The target was a DUF1330 domain-containing protein from Pseudomonadota.

Target sequence: MTAYVIAHATIKDQDKLSEYGAIAGPSIKAAGGELVTAAKVSDVLAGSHDHGRCVIIRFEDAQSARDWYGSDAYQSALPIREQAMDAVFVIVEAPPK

Starting minibinder sequence: HLGDLSPKQRSAFETAARVTVRLVREARAEAAAAGEPVSDEEFRRVLEELLEIAYTWARLYFN

Computed backbone of the complex, before any changes:
């Protein structure tokens, strides 16, 4: 069942974001994932939401997403990620077809 | 490809590319020290693959 990692992020440092991407990007591909988009939030239509970016990463299933997040390759990027952004990461699973 | 990037995207790509080159060179040196040297051909192939990923990142994140 297809899964997505959704990251709601506020970018604090654009140079650190680029450095993070040099590590995170390859780690996503190595885990079979795909960076679908890193969209800007244009409007909050209801409720409150204070992050300006919504990142969507597609994985074959939720286990692949968990393995990616916990991989040595991705985890090595966490010190740089902390400088680049404040973020909430969640895994969501596509409903059965 | 680089001609398709905005100035902001290009700057982001150049930053990511510098990190990418450094990391691949460091990995190559570590492999050589461990008795498993990486050929020039394999080095270039890996570098090109990783730079394409950095290009995609620049296009999606710095729009």
């Amino acid at each position: 069942m297809t899964a997505y990692v959704i990251a709601h992020a506020t970018i604090k440092d654009q140079d650190k974001l680029s450095e993070y991407g040099a590590i995170a990007g390859p780690s996503i591909k190595a885990a079979g994932g795909e960076l679908v988009t890193a969209a800007k939030v244009s409007d909050v239509l209801a409720g409150s939401h204070d992050h300006g970016r919504c990142v969507i990463i597609r994985f074959e299933d939720a286990q692949s997403a968990r393995d990616w997040y916990g991989s040595d390759a991705y985890q090595s990027a966490l010190p740089i990620r902390e400088q680049a952004m404040d973020a909430v990461f969640v895994i969501v699973e596509a409903p059965p077809k | 490809h680089l001609g398709d990037l905005s100035p902001k995207q290009r700057s982001a790509f150049e930053t990511a590319a510098r990190v990418t080159v450094r990391l691949v060179r460091e990995a190559r040196a570590e492999a050589a020290a461990a008795g498993e040297p990486v050929s020039d051909e394999e080095f270039r192939r890996v570098l090109e693959e990783l730079l394409e990923i950095a290009y995609t990142w620049a296009r999606l994140y710095f729009n």

All structures and binding effects described here were computed, and none was measured.

Computationally, the binder carrying I53Y/W57F bound less favorably than the starting design, which served as the reference. On the binder's second helix, I53 had rested against target G25, P26 and K29, while W57 had covered target Y20, G21, A24, G25 and L35. The variant could not be placed reliably on the target, and the pairing left open which swap was responsible.

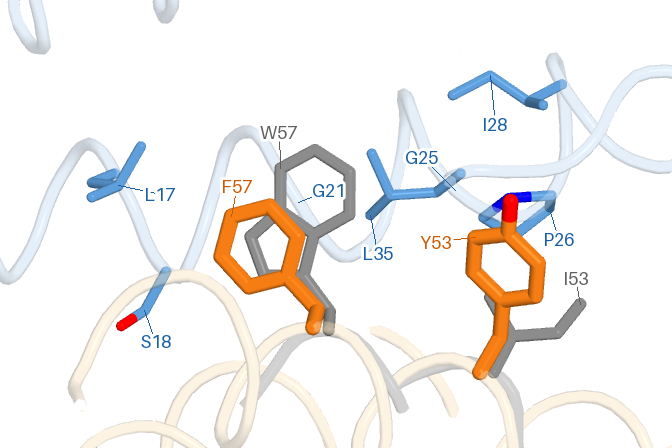
I53Y/W57F near target G21, G25, P26 and L35, with old side chains in gray, new ones in orange and target residues in blue. The close-ups each come from a single predicted structure, whose polar contacts are dashed; a bond that most other predictions lack is treated as absent in the text.

The A16M swap left the predicted interaction essentially undisturbed. On the binder's first helix, alanine had only grazed target S18 and A22, whereas methionine lay against both and reached G21. However, binder A12 lost its backbone hydrogen bond to target S18, and binder V19 lost contact with target E19. These changes may have cancelled out, and the swap was not kept.

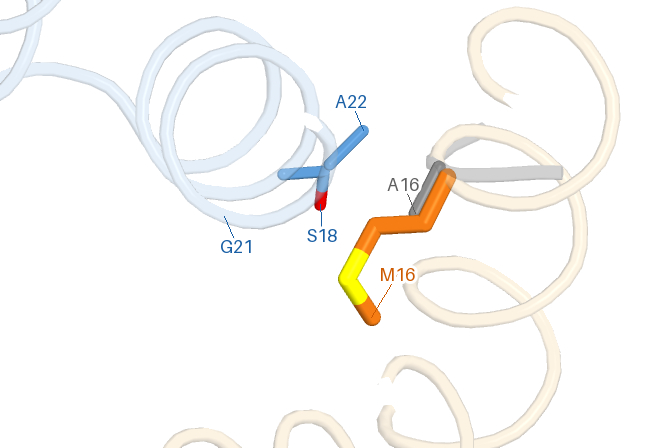
A16M beside target S18, G21 and A22.

With A16M/N63D, the modelled affinity stayed about where it was. Methionine made the same contacts, and the hydrogen bond from binder A12 again disappeared. At the binder's C-terminus, aspartate replaced the asparagine's hydrogen bonds to target K40 and R53 with a salt bridge to R53. Neither swap was carried forward.

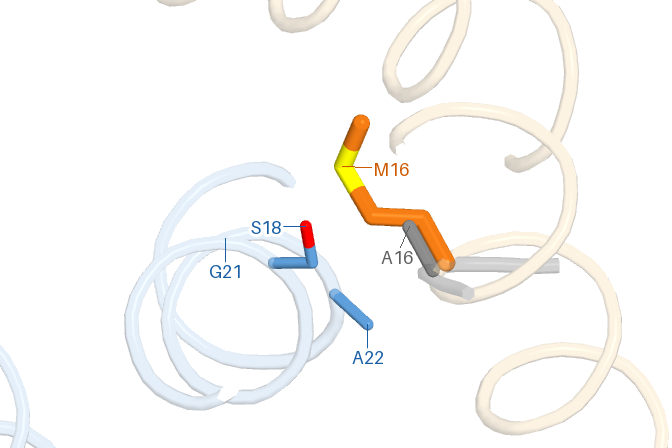
The A16M swap of the double variant, with target S18, G21 and A22.

With V19A in place, the binder was predicted to underperform the reference. This first-helix valine had packed against target E19 and A22, and the variant had no dependable binding mode. Alanine was probably too short to fill that space.

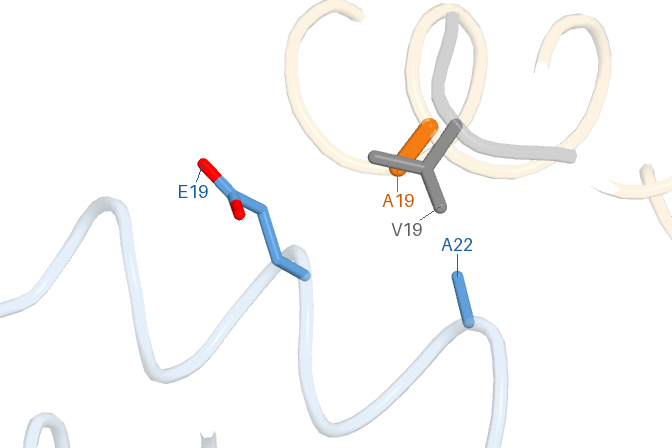
V19A opposite target E19 and A22.

With A16N/Y61K, computed binding came out far weaker than for the reference, and no convincing complex emerged. Near the end of the second helix, binder Y61 had contacted target L17, A38 and V55 and made a backbone hydrogen bond with R53. Lysine would bring a charge into that hydrophobic patch, while asparagine would put a polar group where binder A16 had skimmed target S18 and A22. Either could have contributed.

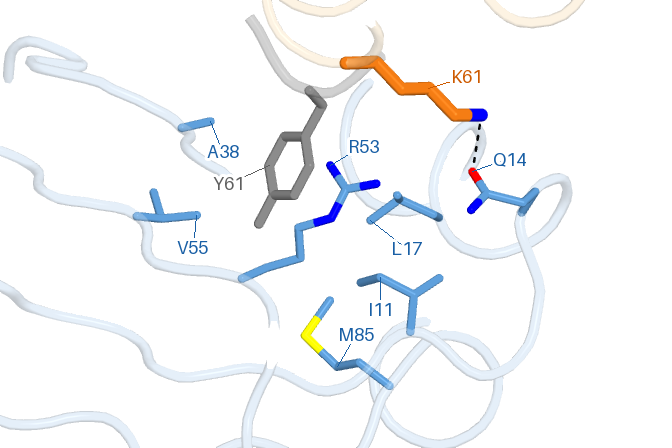
Y61K among target L17, A38, R53 and V55.

The W57V variant's engagement with the target was predicted to fade, and its placement was uncertain. A short, branched valine presumably could not cover the stretch from target Y20 to G25, where glycines leave room for a flat ring to lie close to the helix backbone.

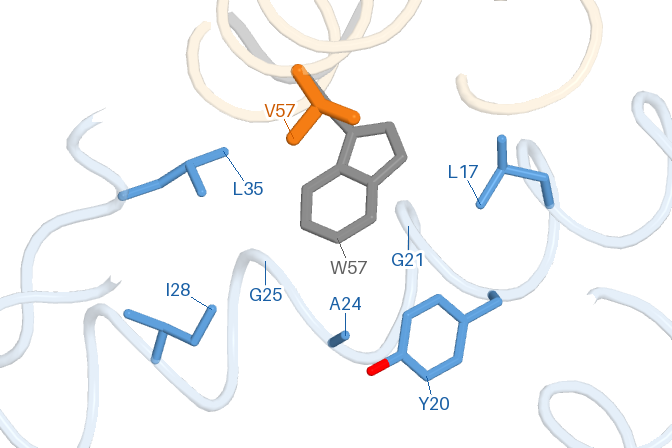
W57V facing target Y20, G21, A24, G25 and L35.

In the calculations, the binder carrying A16P bound far less favorably than the reference. Losing alanine's light contact with target S18 and A22 hardly accounted for so large a drop, and there was no trustworthy pose to inspect. Proline lacks the backbone NH that a helix needs, so it likely distorted the binder's first helix.

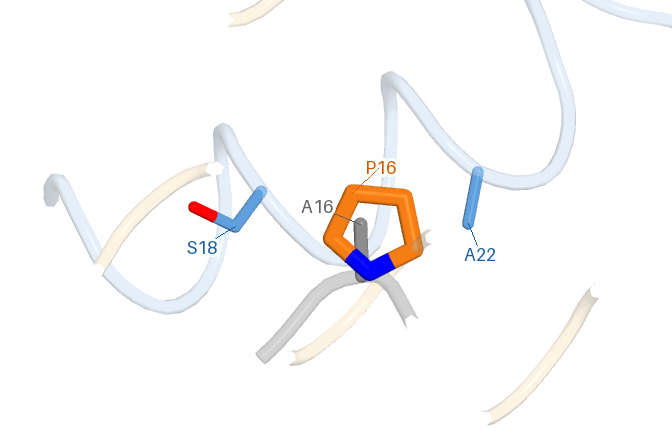
A16P next to target S18 and A22.

Due to F62Q, the modelled interaction was severely undermined. In the binder's terminal loop, phenylalanine had leaned on target Q14 and L17, and with glutamine the complex was poorly defined. A flexible amide was probably a poor substitute for an aromatic ring against that leucine.

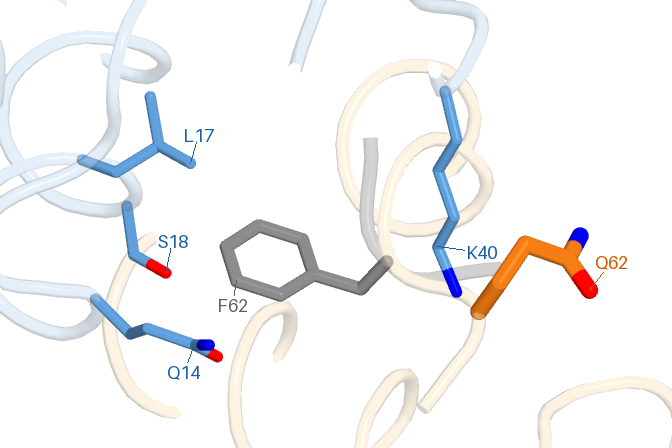
F62Q laid onto the earlier design's pose, with target Q14, L17, S18 and K40.

With A16E, the expected affinity fell, and the binder found no reliable position. Glutamate would put a charge close to target S18 and A22, neither of which could offset it. Since the bulky methionine had been tolerated, partial burial of that charge seemed a likelier cause than size.

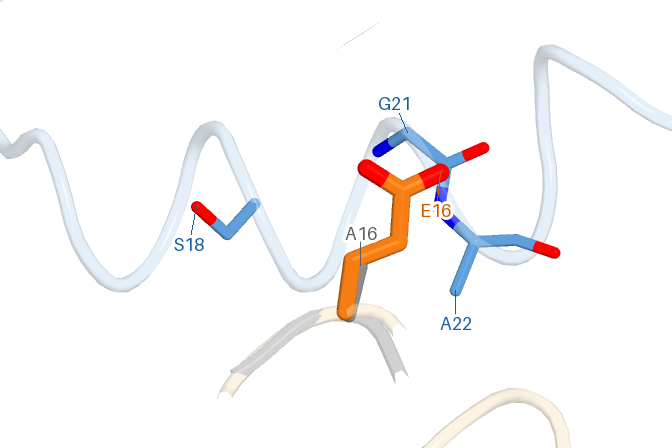
A16E near target S18, G21 and A22.

With W57F alone, the binder roughly matched the reference in the predictions. Phenylalanine kept contact with target Y20 and G21, gave up A24, G25 and L35, and picked up L17, while binder L60 gained contact with target T37. A smaller aromatic ring thus appeared sufficient where valine had not been. This also implicated I53Y, by itself or in combination, in the earlier decline of I53Y/W57F. The reference kept its tryptophan.

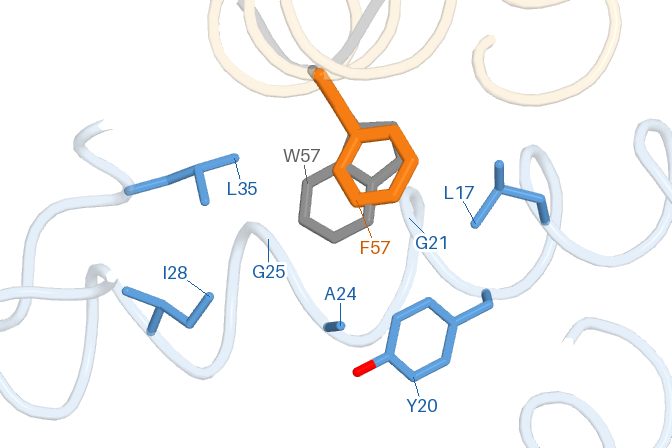
W57F alongside target L17, Y20, G21 and L35.

With N63D alone, predicted binding came out about equal to the reference. The terminal aspartate formed salt bridges with target K40 and R53, the same residues asparagine had hydrogen bonded to. At a chain end, mobility and competition from water may have made this an even trade, and asparagine stayed.

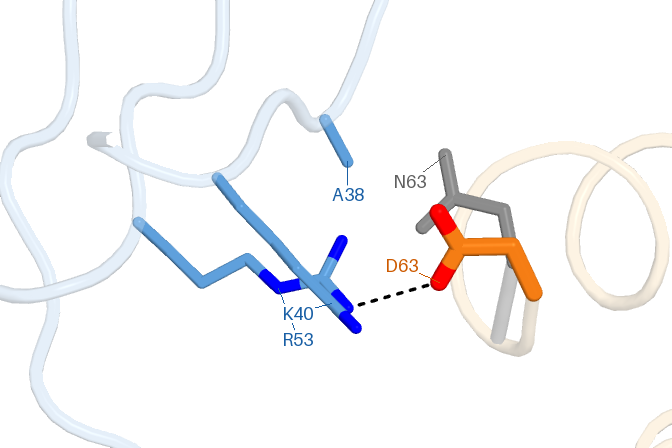
N63D with target A38, K40 and R53.

The Y61M variant's engagement with the target was predicted to intensify. Methionine preserved the packing against target L17, A38 and V55, though not the backbone hydrogen bond with R53. Nearby, binder W57 gained a hydrogen bond to the backbone of target L17 and lost contact with G25. A flexible, nonpolar side chain may have fitted this hydrophobic patch better than tyrosine, without the charge that lysine carried. Y61M became the new reference.

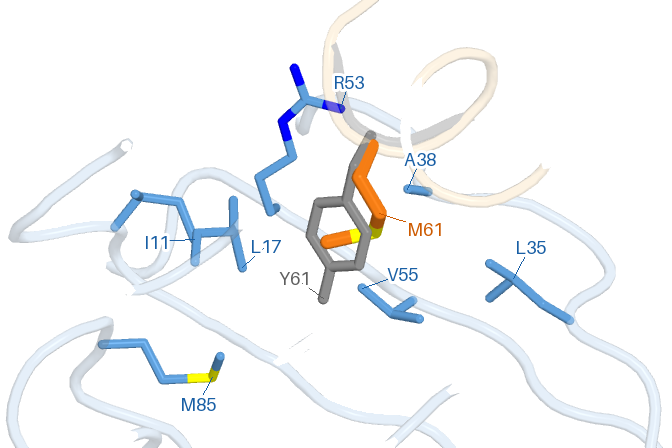
Y61M among target L17, A38, R53 and V55.

Computationally, adding A12L/F62W made binding far less favorable than for this reference. Binder A12 had made a backbone hydrogen bond with target S18, and binder F62 had been touching target Q14, L17 and S18. Both swaps added bulk around the same part of the target helix, so crowding was plausible, but without a credible complex or either swap alone, the cause remained unresolved.

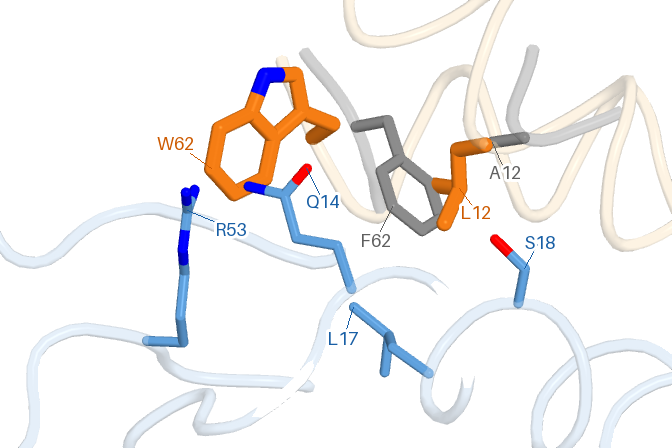
A12L/F62W around target Q14, L17 and S18.

Due to T15I, the predicted interaction was reinforced. On the binder's first helix, threonine had packed only against target S18, whereas isoleucine reached target D15 as well. The larger nonpolar side chain probably covered more of that surface, and isoleucine also tends to suit a helix better than threonine. The reference now carried T15I/Y61M.

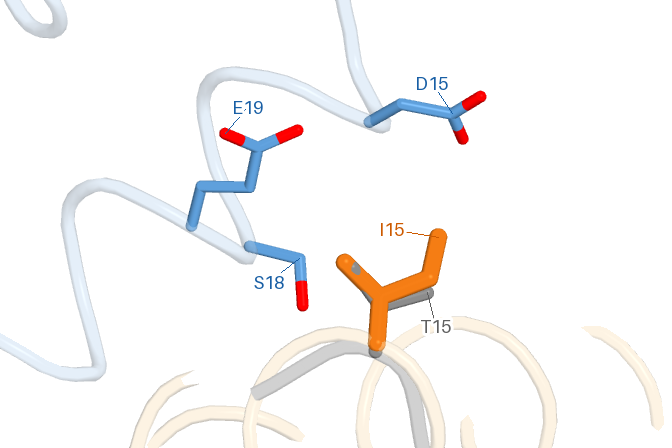
T15I opposite target D15, S18 and E19.

With S11R/A54N, the computed affinity rose. Neither original residue had made a lasting contact with the target. The new arginine on the first helix formed a salt bridge with target D15, while the asparagine on the second merely brushed target A22, and binder W57 lost its hydrogen bond to target L17. The salt bridge was an appealing explanation, but neither swap was tested alone. Both joined the reference.

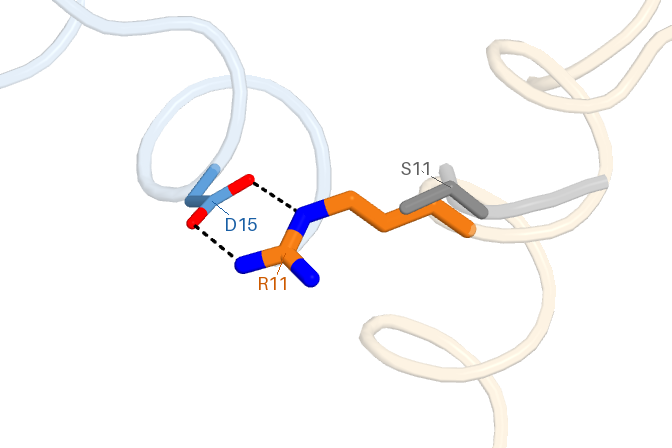
S11R beside target D15.

With K8E in place, the binder was expected to perform on a par with the reference. Lysine, on the first helix, had made only glancing contact with target Q14, and glutamate hydrogen bonded to it. That bond brought no evident gain, perhaps because water could satisfy both partners equally well, and the swap was set aside.

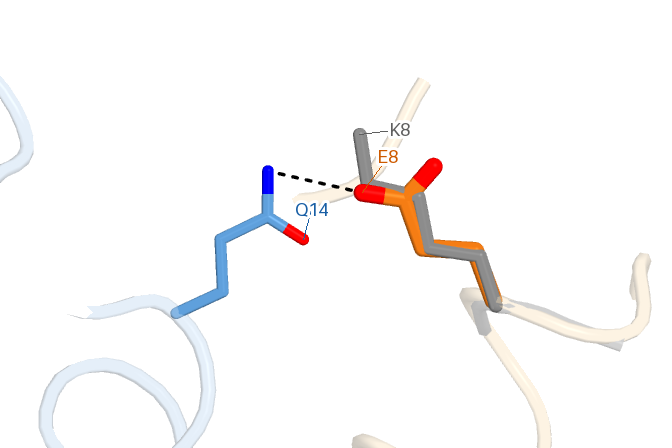
K8E near target Q14.

With K8V, modelled binding came out about level with the reference. Valine, like lysine, scarcely reached target Q14, and it was not retained. The similar results for positive, negative and nonpolar side chains suggested that binder position 8 contributed little.

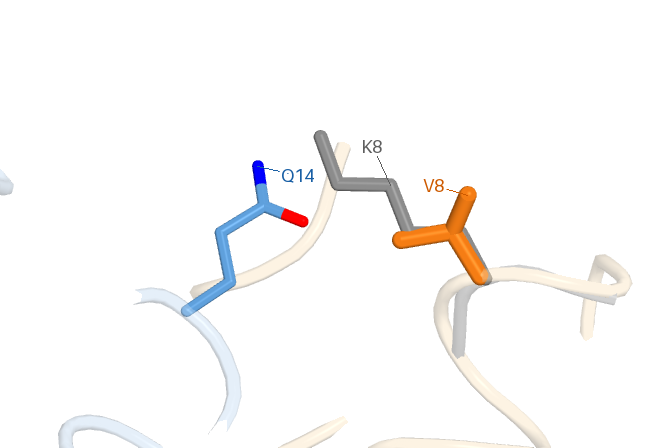
K8V near target Q14.

The best design overall carried S11R/T15I/A54N/Y61M. It was predicted to bind far better than the starting design, through a confidently modelled interface.

Final sequence: HLGDLSPKQRRAFEIAARVTVRLVREARAEAAAAGEPVSDEEFRRVLEELLEINYTWARLMFN

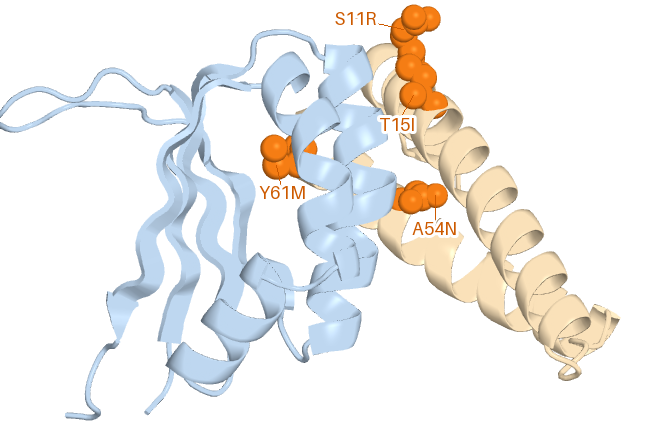
The whole final complex, with the target in pale blue, the binder in pale orange and side chains that differ from the start as orange spheres.

Taken together, the predictions favored a binder that covered the target's helical stretch from Q14 to K29, and the neighboring strands, with mostly nonpolar side chains. They preferred an aromatic ring at binder position 57 over target Y20 and G21, methionine at 61 against target L17, A38 and V55, and phenylalanine at 62 beside target Q14 and L17. Binder L50 and I53 extended this surface to target P26, and binder L60 to target L35, though none of the three was varied alone.

On the binder's first helix, the models favored isoleucine at 15 against target D15 and S18, valine at 19 against target E19 and A22, and alanine or methionine at 16. Arginine at 11, facing target D15, was favored together with asparagine at 54. Position 63 accepted asparagine or aspartate next to target R53, and position 8 was permissive.

The predictions argued against proline or glutamate at binder position 16, small aliphatic replacements at 19 or 57, and glutamine at 62. Tyrosine at 53, asparagine at 16, lysine at 61 and extra bulk at 12 and 62 also looked best avoided, although that evidence came only from paired swaps.